The target was poly [ADP-ribose] polymerase from Bdelloidea.

Target sequence: MQTLGDDQLPVTWERSIKDQKRFLLLENTDEYQSVLTYFNQTINEKCNQLIKIERIQNETCFGQYLVQWQEFEKRLKKNTEKRLYHGCPEQAVNSIIETNFDKSFSGLNGAIYGVGVYFSSKADFSHGYTVPNDNGERYIFLARVLLGKTTSASKSMKSPPPGFDSATDRNLIYVTYHDAQTYPEYLITYR

Starting minibinder sequence: MEERIKELKEAIAELDGYADKAEEEDEEAMSLVAWGFINAIYTLQFFLNTAQNGEPVNFKELDIYIERGEKLVDMFNEVYAAVKAAQ

Folding the sequences together gives this model.
Amino acid sequence: MQTLGDDQLPVTWERSIKDQKRFLLLENTDEYQSVLTYFNQTINEKCNQLIKIERIQNETCFGQYLVQWQEFEKRLKKNTEKRLYHGCPEQAVNSIIETNFDKSFSGLNGAIYGVGVYFSSKADFSHGYTVPNDNGERYIFLARVLLGKTTSASKSMKSPPPGFDSATDRNLIYVTYHDAQTYPEYLITYR
Amino acid sequence: MEERIKELKEAIAELDGYADKAEEEDEEAMSLVAWGFINAIYTLQFFLNTAQNGEPVNFKELDIYIERGEKLVDMFNEVYAAVKAAQ
Repeated sequence: MQTLGDDQLPVTWERSIKDQKRFLLLENTDEYQSVLTYFNQTINEKCNQLIKIERIQNETCFGQYLVQWQEFEKRLKKNTEKRLYHGCPEQAVNSIIETNFDKSFSGLNGAIYGVGVYFSSKADFSHGYTVPNDNGERYIFLARVLLGKTTSASKSMKSPPPGFDSATDRNLIYVTYHDAQTYPEYLITYR
Repeated sequence: MEERIKELKEAIAELDGYADKAEEEDEEAMSLVAWGFINAIYTLQFFLNTAQNGEPVNFKELDIYIERGEKLVDMFNEVYAAVKAAQ
């Protein structure tokens, strides 16, 4: 994996001399407030208390994501990035941070919209896939997702039609079919 | 551990069978139920992979997801009966 130069990384990223990947956002920053505002639009009454928002910095995953972005820009002549939610158990959090979302967990069984990683455009929908830990805390990622060429999801679809990179069901559910289409940019901890 | 892995495999296989049944119907209500099964299977497979790699499993979280799978089956049976009665 190539090491990215500083000018290829997001301007918000902090420099680190260790493998630190989780960075706490301060409540009084524009970055924190932007993520919180977006989350509040669709979490509704499901969040009683926001605990923290963390930015995830993983150069390897972001480098792969950027390469995929460039390929989609060349092929499609447009930006297809969308911010989408993924709720998960606490135990999955570090795996996602270290190695991105893993599509192989959907592929052993008859995945309705094909083997891929599933996201939602609404936080309250993704909330339904979280469970509280011992402190009542729940975990949702707000991910960057490259949709590429998107098809309407079909119940008989076992794999994407040739030439499609993602599928959607009513713009509520999205499925991506390539590992580098996603980046787990923010982790929202709440109860 | 070997017994919990067997339990996980059986739970995933059962949910997969219900997901296939939900997939056969072209109804909005069945699409929402099918999405529930997809998410449940995805999460249980994460736990199965964790156990098979010899890593510790959070059984409190796992048991909650297993219980959700059982409730999804109950919901499937209710929705499926309603859809078939309307056809």

Every structure and binding outcome described here was computed, and none was measured.

## Variant 1: A22→S and E28→N

With A22→S and E28→N, the binder's predicted association with the target deteriorated. One change added a hydroxyl to helix 1, and the other removed a negative charge from helix 2. Neither sequence could be placed reliably on the target, and the effects of the two changes could not be separated. The starting design remained the parent sequence.

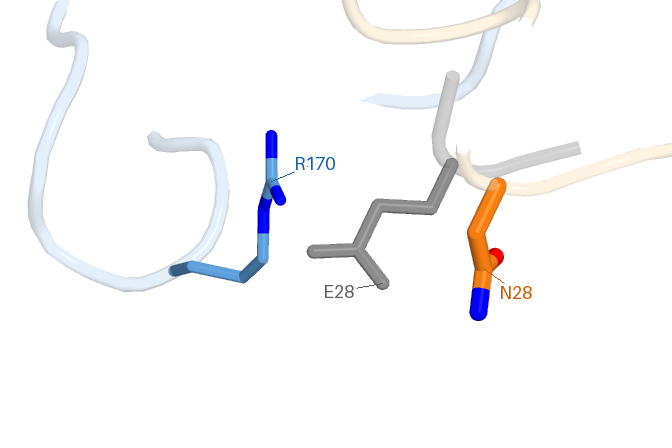
Binder change E28→N near target R170, with the old side chain in gray, the new one in orange and the target in blue. The close-ups each come from a single predicted structure, whose polar contacts are dashed; the discussion ignores those that don't recur across predictions.

## Variant 2: E61→Y

With E61→Y, the binder was predicted to bind less tightly. A flexible acid on helix 3 gave way to a bulky, neutral aromatic ring. The binding geometry was uncertain with either residue, so no particular contact accounted for the decline, and the glutamate stayed.

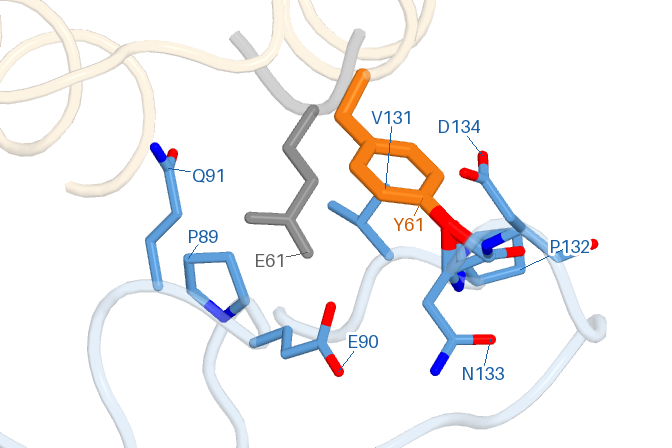
Binder change E61→Y, with target residues including P89, E90, Q91 and V131.

## Variant 3: A22→Q

For A22→Q, the model expected binding to hold. Glutamine gave this helix 1 position more reach and an amide capable of hydrogen bonding, but the binder still found no definite seat on the target. The change was not kept.

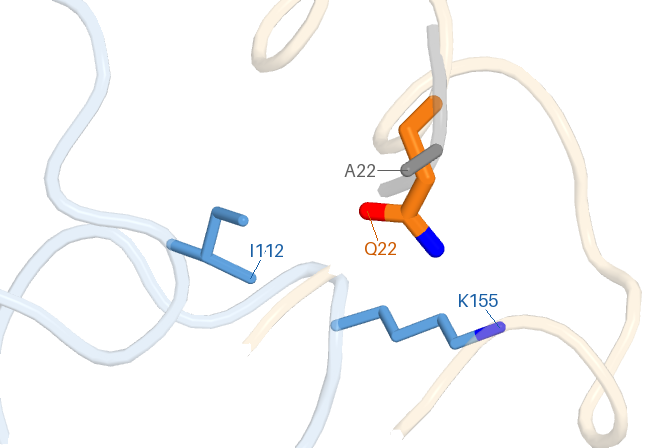
Binder change A22→Q, with target I112 and K155.

## Variant 4: E61→V

Per the model, E61→V probably lowered affinity, and it was dropped. Valine removed the charge and put a β-branched side chain, generally unfavorable in helices, into helix 3. Since tyrosine had also scored worse, the loss of glutamate may have mattered more than what replaced it, though there were no trustworthy contacts to check.

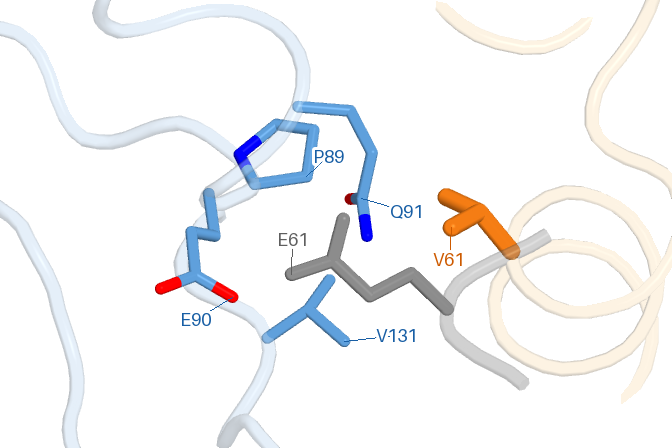
Binder change E61→V, with target P89, E90, Q91 and V131.

## Variant 5: Q45→K

With Q45→K, the modelled association weakened. Lysine replaced a neutral amide on helix 2 with a longer, positively charged side chain. The complex was poorly defined before and after, leaving the surroundings of that charge unknown. The parent sequence kept Q45.

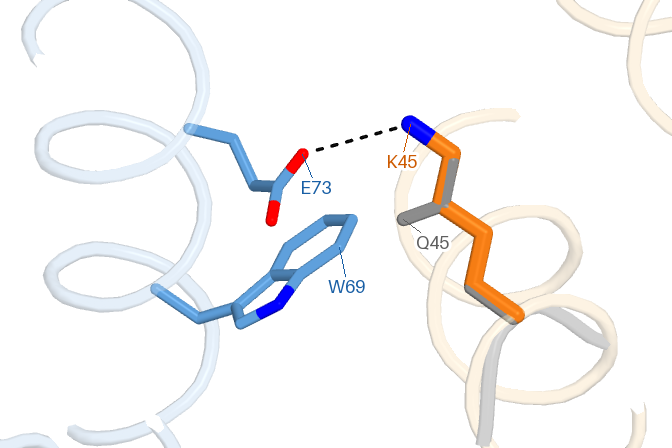
Binder change Q45→K, with the old binder laid onto the new pose and target W69 and E73 shown.

## Variant 6: V57→E

With V57→E, the binder appeared to bind less tightly in the prediction. A small hydrophobic residue in the loop between helices 2 and 3 became an acid, which is much costlier to bury. Without a dependable pose, the cause remained open, and valine was retained.

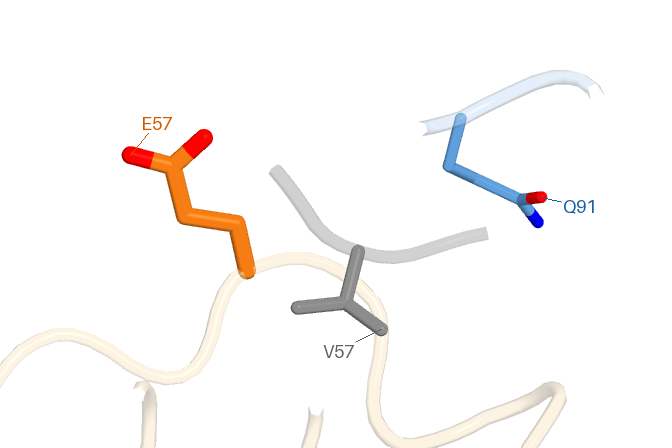
Binder change V57→E, with target Q91.

## Variant 7: F46→S

For F46→S, the model expected binding to fall. Trading a phenyl ring for a hydroxyl stripped a broad nonpolar surface from helix 2. That surface may have been useful for packing, although neither complex was clear enough to show it. The change was discarded.

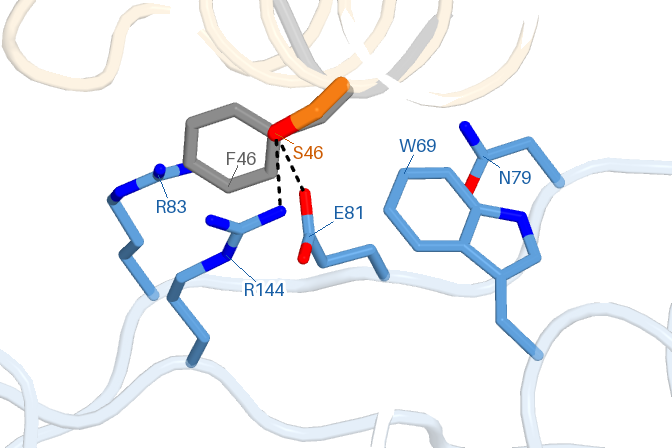
Binder change F46→S, with the old binder superposed on the new pose beside target W69, N79, E81, R83 and R144.

## Variant 8: E28→D and Q45→W

Together, E28→D and Q45→W probably lowered affinity, according to the model. Both lay on helix 2, where the first shortened an acid while keeping its charge and the second introduced a large indole ring. The binder's placement stayed ambiguous, and neither change could be blamed individually. Neither was carried forward.

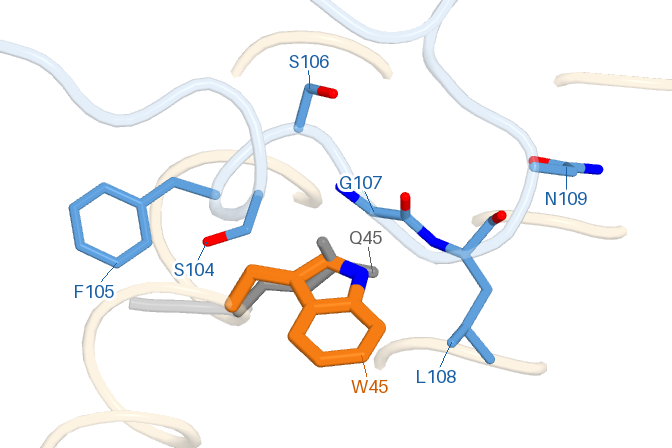
Binder change Q45→W, with the target stretch from S104 to N109.

## Variant 9: V57→L

With V57→L, the computed association held about level. Leucine preserved the hydrophobic character of this loop position, which might explain why it was tolerated where glutamate was not. No reliable contacts supported that reading, and the parent sequence stood.

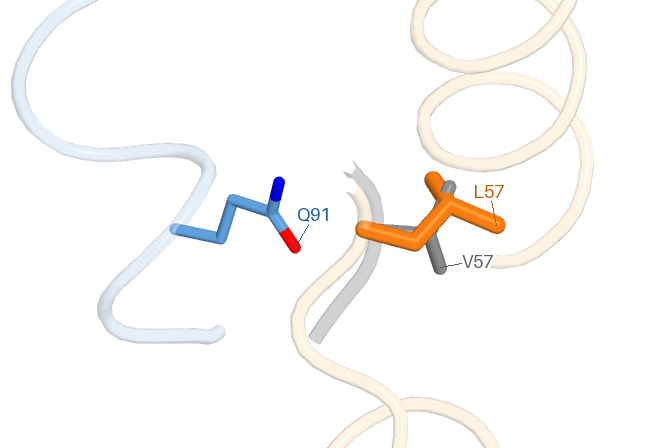
Binder change V57→L, with target Q91.

## Variant 10: E61→N and Y65→I

With E61→N and Y65→I, the binder was expected to bind less tightly. The positions lay one turn apart on helix 3, so the same face lost both a carboxylate and a phenol ring. The result matched the earlier replacements of E61, but two simultaneous changes and an unsettled pose left the cause unclear. Both were dropped.

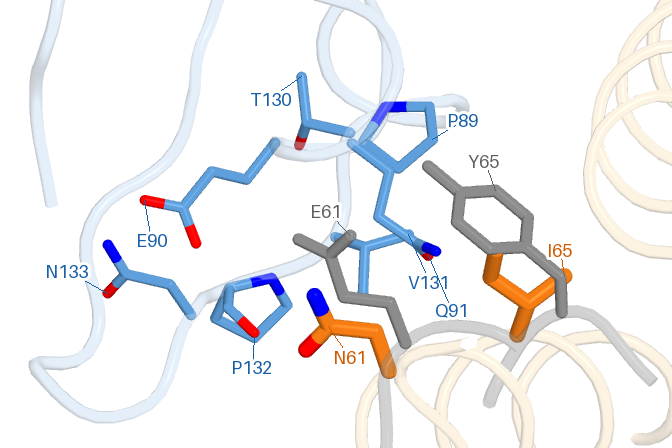
Binder changes E61→N and Y65→I, with target P89 to Q91 and T130 to N133.

## Variant 11: L32→I

For L32→I, the model expected little difference in binding. The swap moved a branch point closer to the backbone of helix 2 while preserving size and hydrophobicity. How the binder met the target remained unresolved, and leucine stayed.

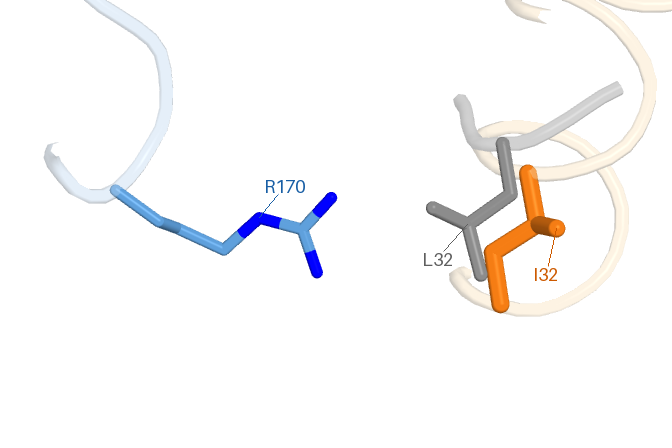
Binder change L32→I, with target R170.

## Variant 12: Y42→L

Per the model, Y42→L probably reduced affinity. This helix 2 position lost its ring and hydroxyl, becoming smaller and wholly nonpolar. Neither version gave a credible interface from which to explain the result, and the starting design was still the parent sequence.

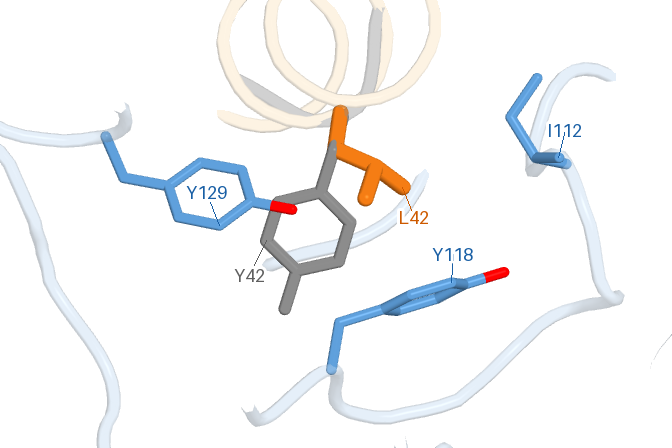
Binder change Y42→L, with the old binder laid onto the new pose and target I112, Y118 and Y129 shown.

## Variant 13: Y42→Q

With Y42→Q, the predicted association improved. Whereas the tyrosine version had no settled orientation, this binder took up a defined pose, with Q42 resting against target F105 and Y118.

Glutamine is slimmer than tyrosine, and its methylenes and flat amide can lie against aromatic rings. Relief of crowding alone seemed an incomplete explanation, because the smaller leucine had done worse than tyrosine. Glutamine's flexibility or polar tip probably mattered too, although no hydrogen bond to the target was seen for it. This variant became the parent sequence.

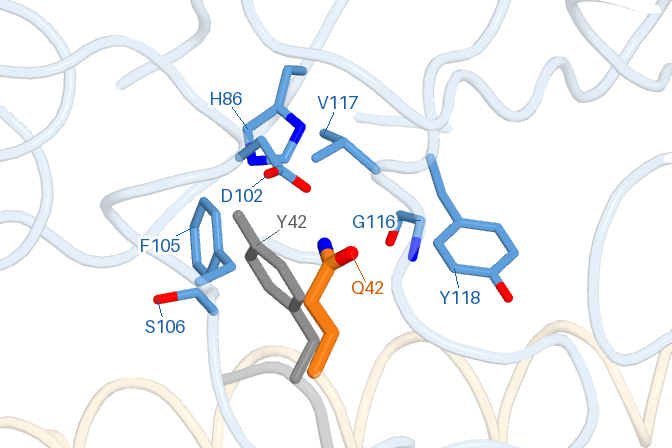
Binder change Y42→Q, with target residues including H86, F105, S106 and Y118.

## Variant 14: Y65→H

With Y65→H, the binder was predicted to bind less tightly than the new parent sequence. On helix 3, Y65 had lain against target P89 and V131 and hydrogen-bonded to the backbone of target Y129. With histidine, the pose became uncertain again. The shorter, more polar side chain plausibly could not both reach that backbone and cover the nonpolar residues. Tyrosine was retained.

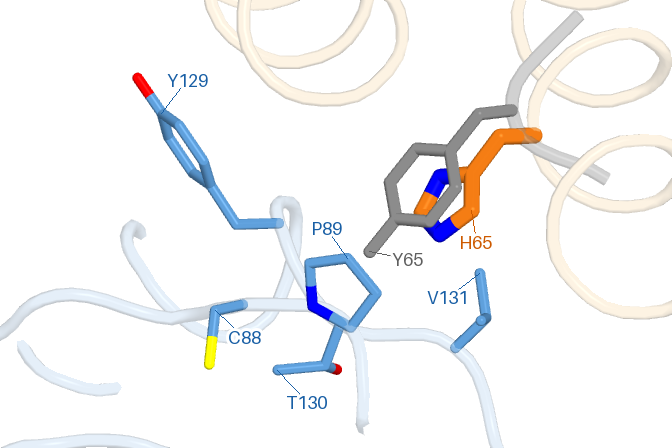
Binder change Y65→H, with target C88, P89, Y129, T130 and V131.

## Variant 15: E61→Y

For E61→Y, now in the presence of Q42, the model expected binding to fall. Binder E61 had packed against target P89, E90 and V131 and hydrogen-bonded to the backbone of E90 and Q91. The tyrosine variant had no well-defined binding mode and was not kept.

Target E90 and Q91 lay at the start of a helix, where exposed backbone NH groups typically welcome a carboxylate. That interaction may have outweighed the repulsion between binder E61 and the nearby acid of target E90. This would also fit the earlier declines with tyrosine, valine and asparagine, although asparagine was never tried alone.

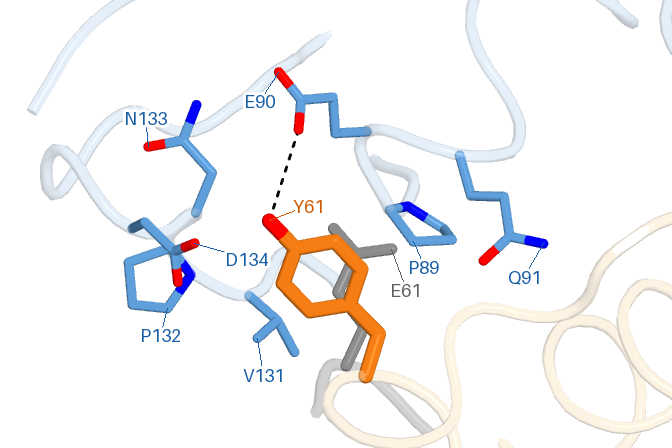
Binder change E61→Y, with target P89 to Q91 and V131 to D134.

## Variant 16: I38→L and P56→E

Per the model, I38→L and P56→E together probably boosted affinity by a large margin. On helix 2, I38 had touched target I112, Y113 and Y118. L38 kept Y118 but exchanged the other partners for M157 and K158, whose long side chains offer nonpolar surface to a leucine. In the binder's loop, E56 made a backbone hydrogen bond to target Q91, as proline had.

Contacts also appeared along binder helix 1. I12 packed against target Y113, D16 formed a salt bridge with target K158, and E23 hydrogen-bonded to the backbone of target M157. Meanwhile, binder N49 lost its hydrogen bond to the backbone of target S106.

Leucine's different branching may have let the binder settle so as to engage helix 1, but replacing proline could also have freed the loop. Neither change was tested alone, and both passed into the new parent sequence.

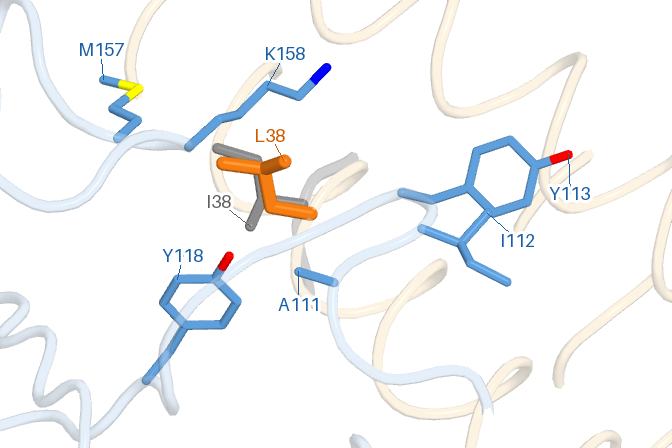
Binder change I38→L, with target A111, I112, Y113, Y118, M157 and K158.

## Variant 17: E56→K

With E56→K, the modelled association held. The charge of this loop residue was reversed, yet its hydrogen bond to target Q91 persisted. That bond used the binder's backbone, which probably explained why the side-chain charge mattered so little. The parent sequence kept E56.

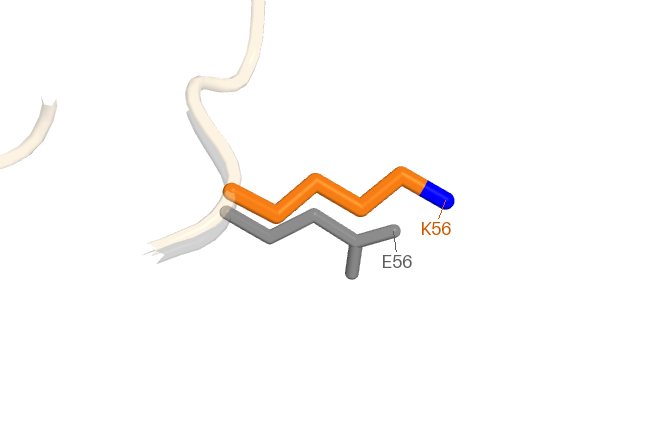
Binder change E56→K, with no target residue close enough to be drawn.

## What the predictions favored

The best design was variant 16, which carried I38→L, Y42→Q and P56→E. It had a confidently modelled interface and was predicted to bind far better than the starting design.

Final sequence: MEERIKELKEAIAELDGYADKAEEEDEEAMSLVAWGFLNAIQTLQFFLNTAQNGEEVNFKELDIYIERGEKLVDMFNEVYAAVKAAQ

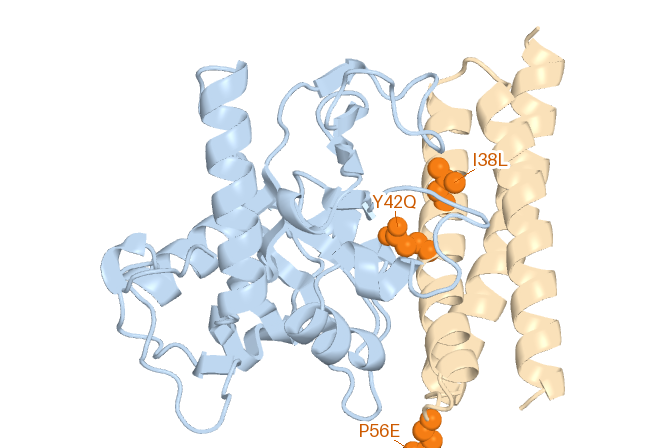
The whole final complex, with the target in pale blue, the binder in pale orange and the side chains that differ from the start as orange spheres.

Binder helix 2 carried the center of the predicted interface. At position 42, against target F105 and Y118, the predictions favored slender, polar glutamine over tyrosine or leucine. Nonpolar L38 met target Y118, M157 and K158, though its benefit was seen only together with P56→E. Binder W35, never varied, lay against a largely hydrophobic patch including target Y118, M157, I173 and V175 and hydrogen-bonded to D169. The rings of binder F46 and F47 covered the target surface around P89, Q91 and A92.

On helix 3, the predictions favored glutamate at 61, directed at the backbone of target E90 and Q91, and tyrosine at 65, reaching past target P89 and V131 to the backbone of Y129. Complementary charges surrounded these contacts, pairing binder D16 and D20 with target K158, binder E28 with target R170, and binder K60 with target D134, although none of these pairs was tested in isolation. Loop position 56 made its contact through the backbone and accepted either charge.

The clearest changes to avoid were E61→Y and Y65→H, each of which undid a defined pose. More tentatively, because they were tried only while the pose was uncertain, the predictions also disfavored lysine at binder position 45, serine at 46 and glutamate at 57.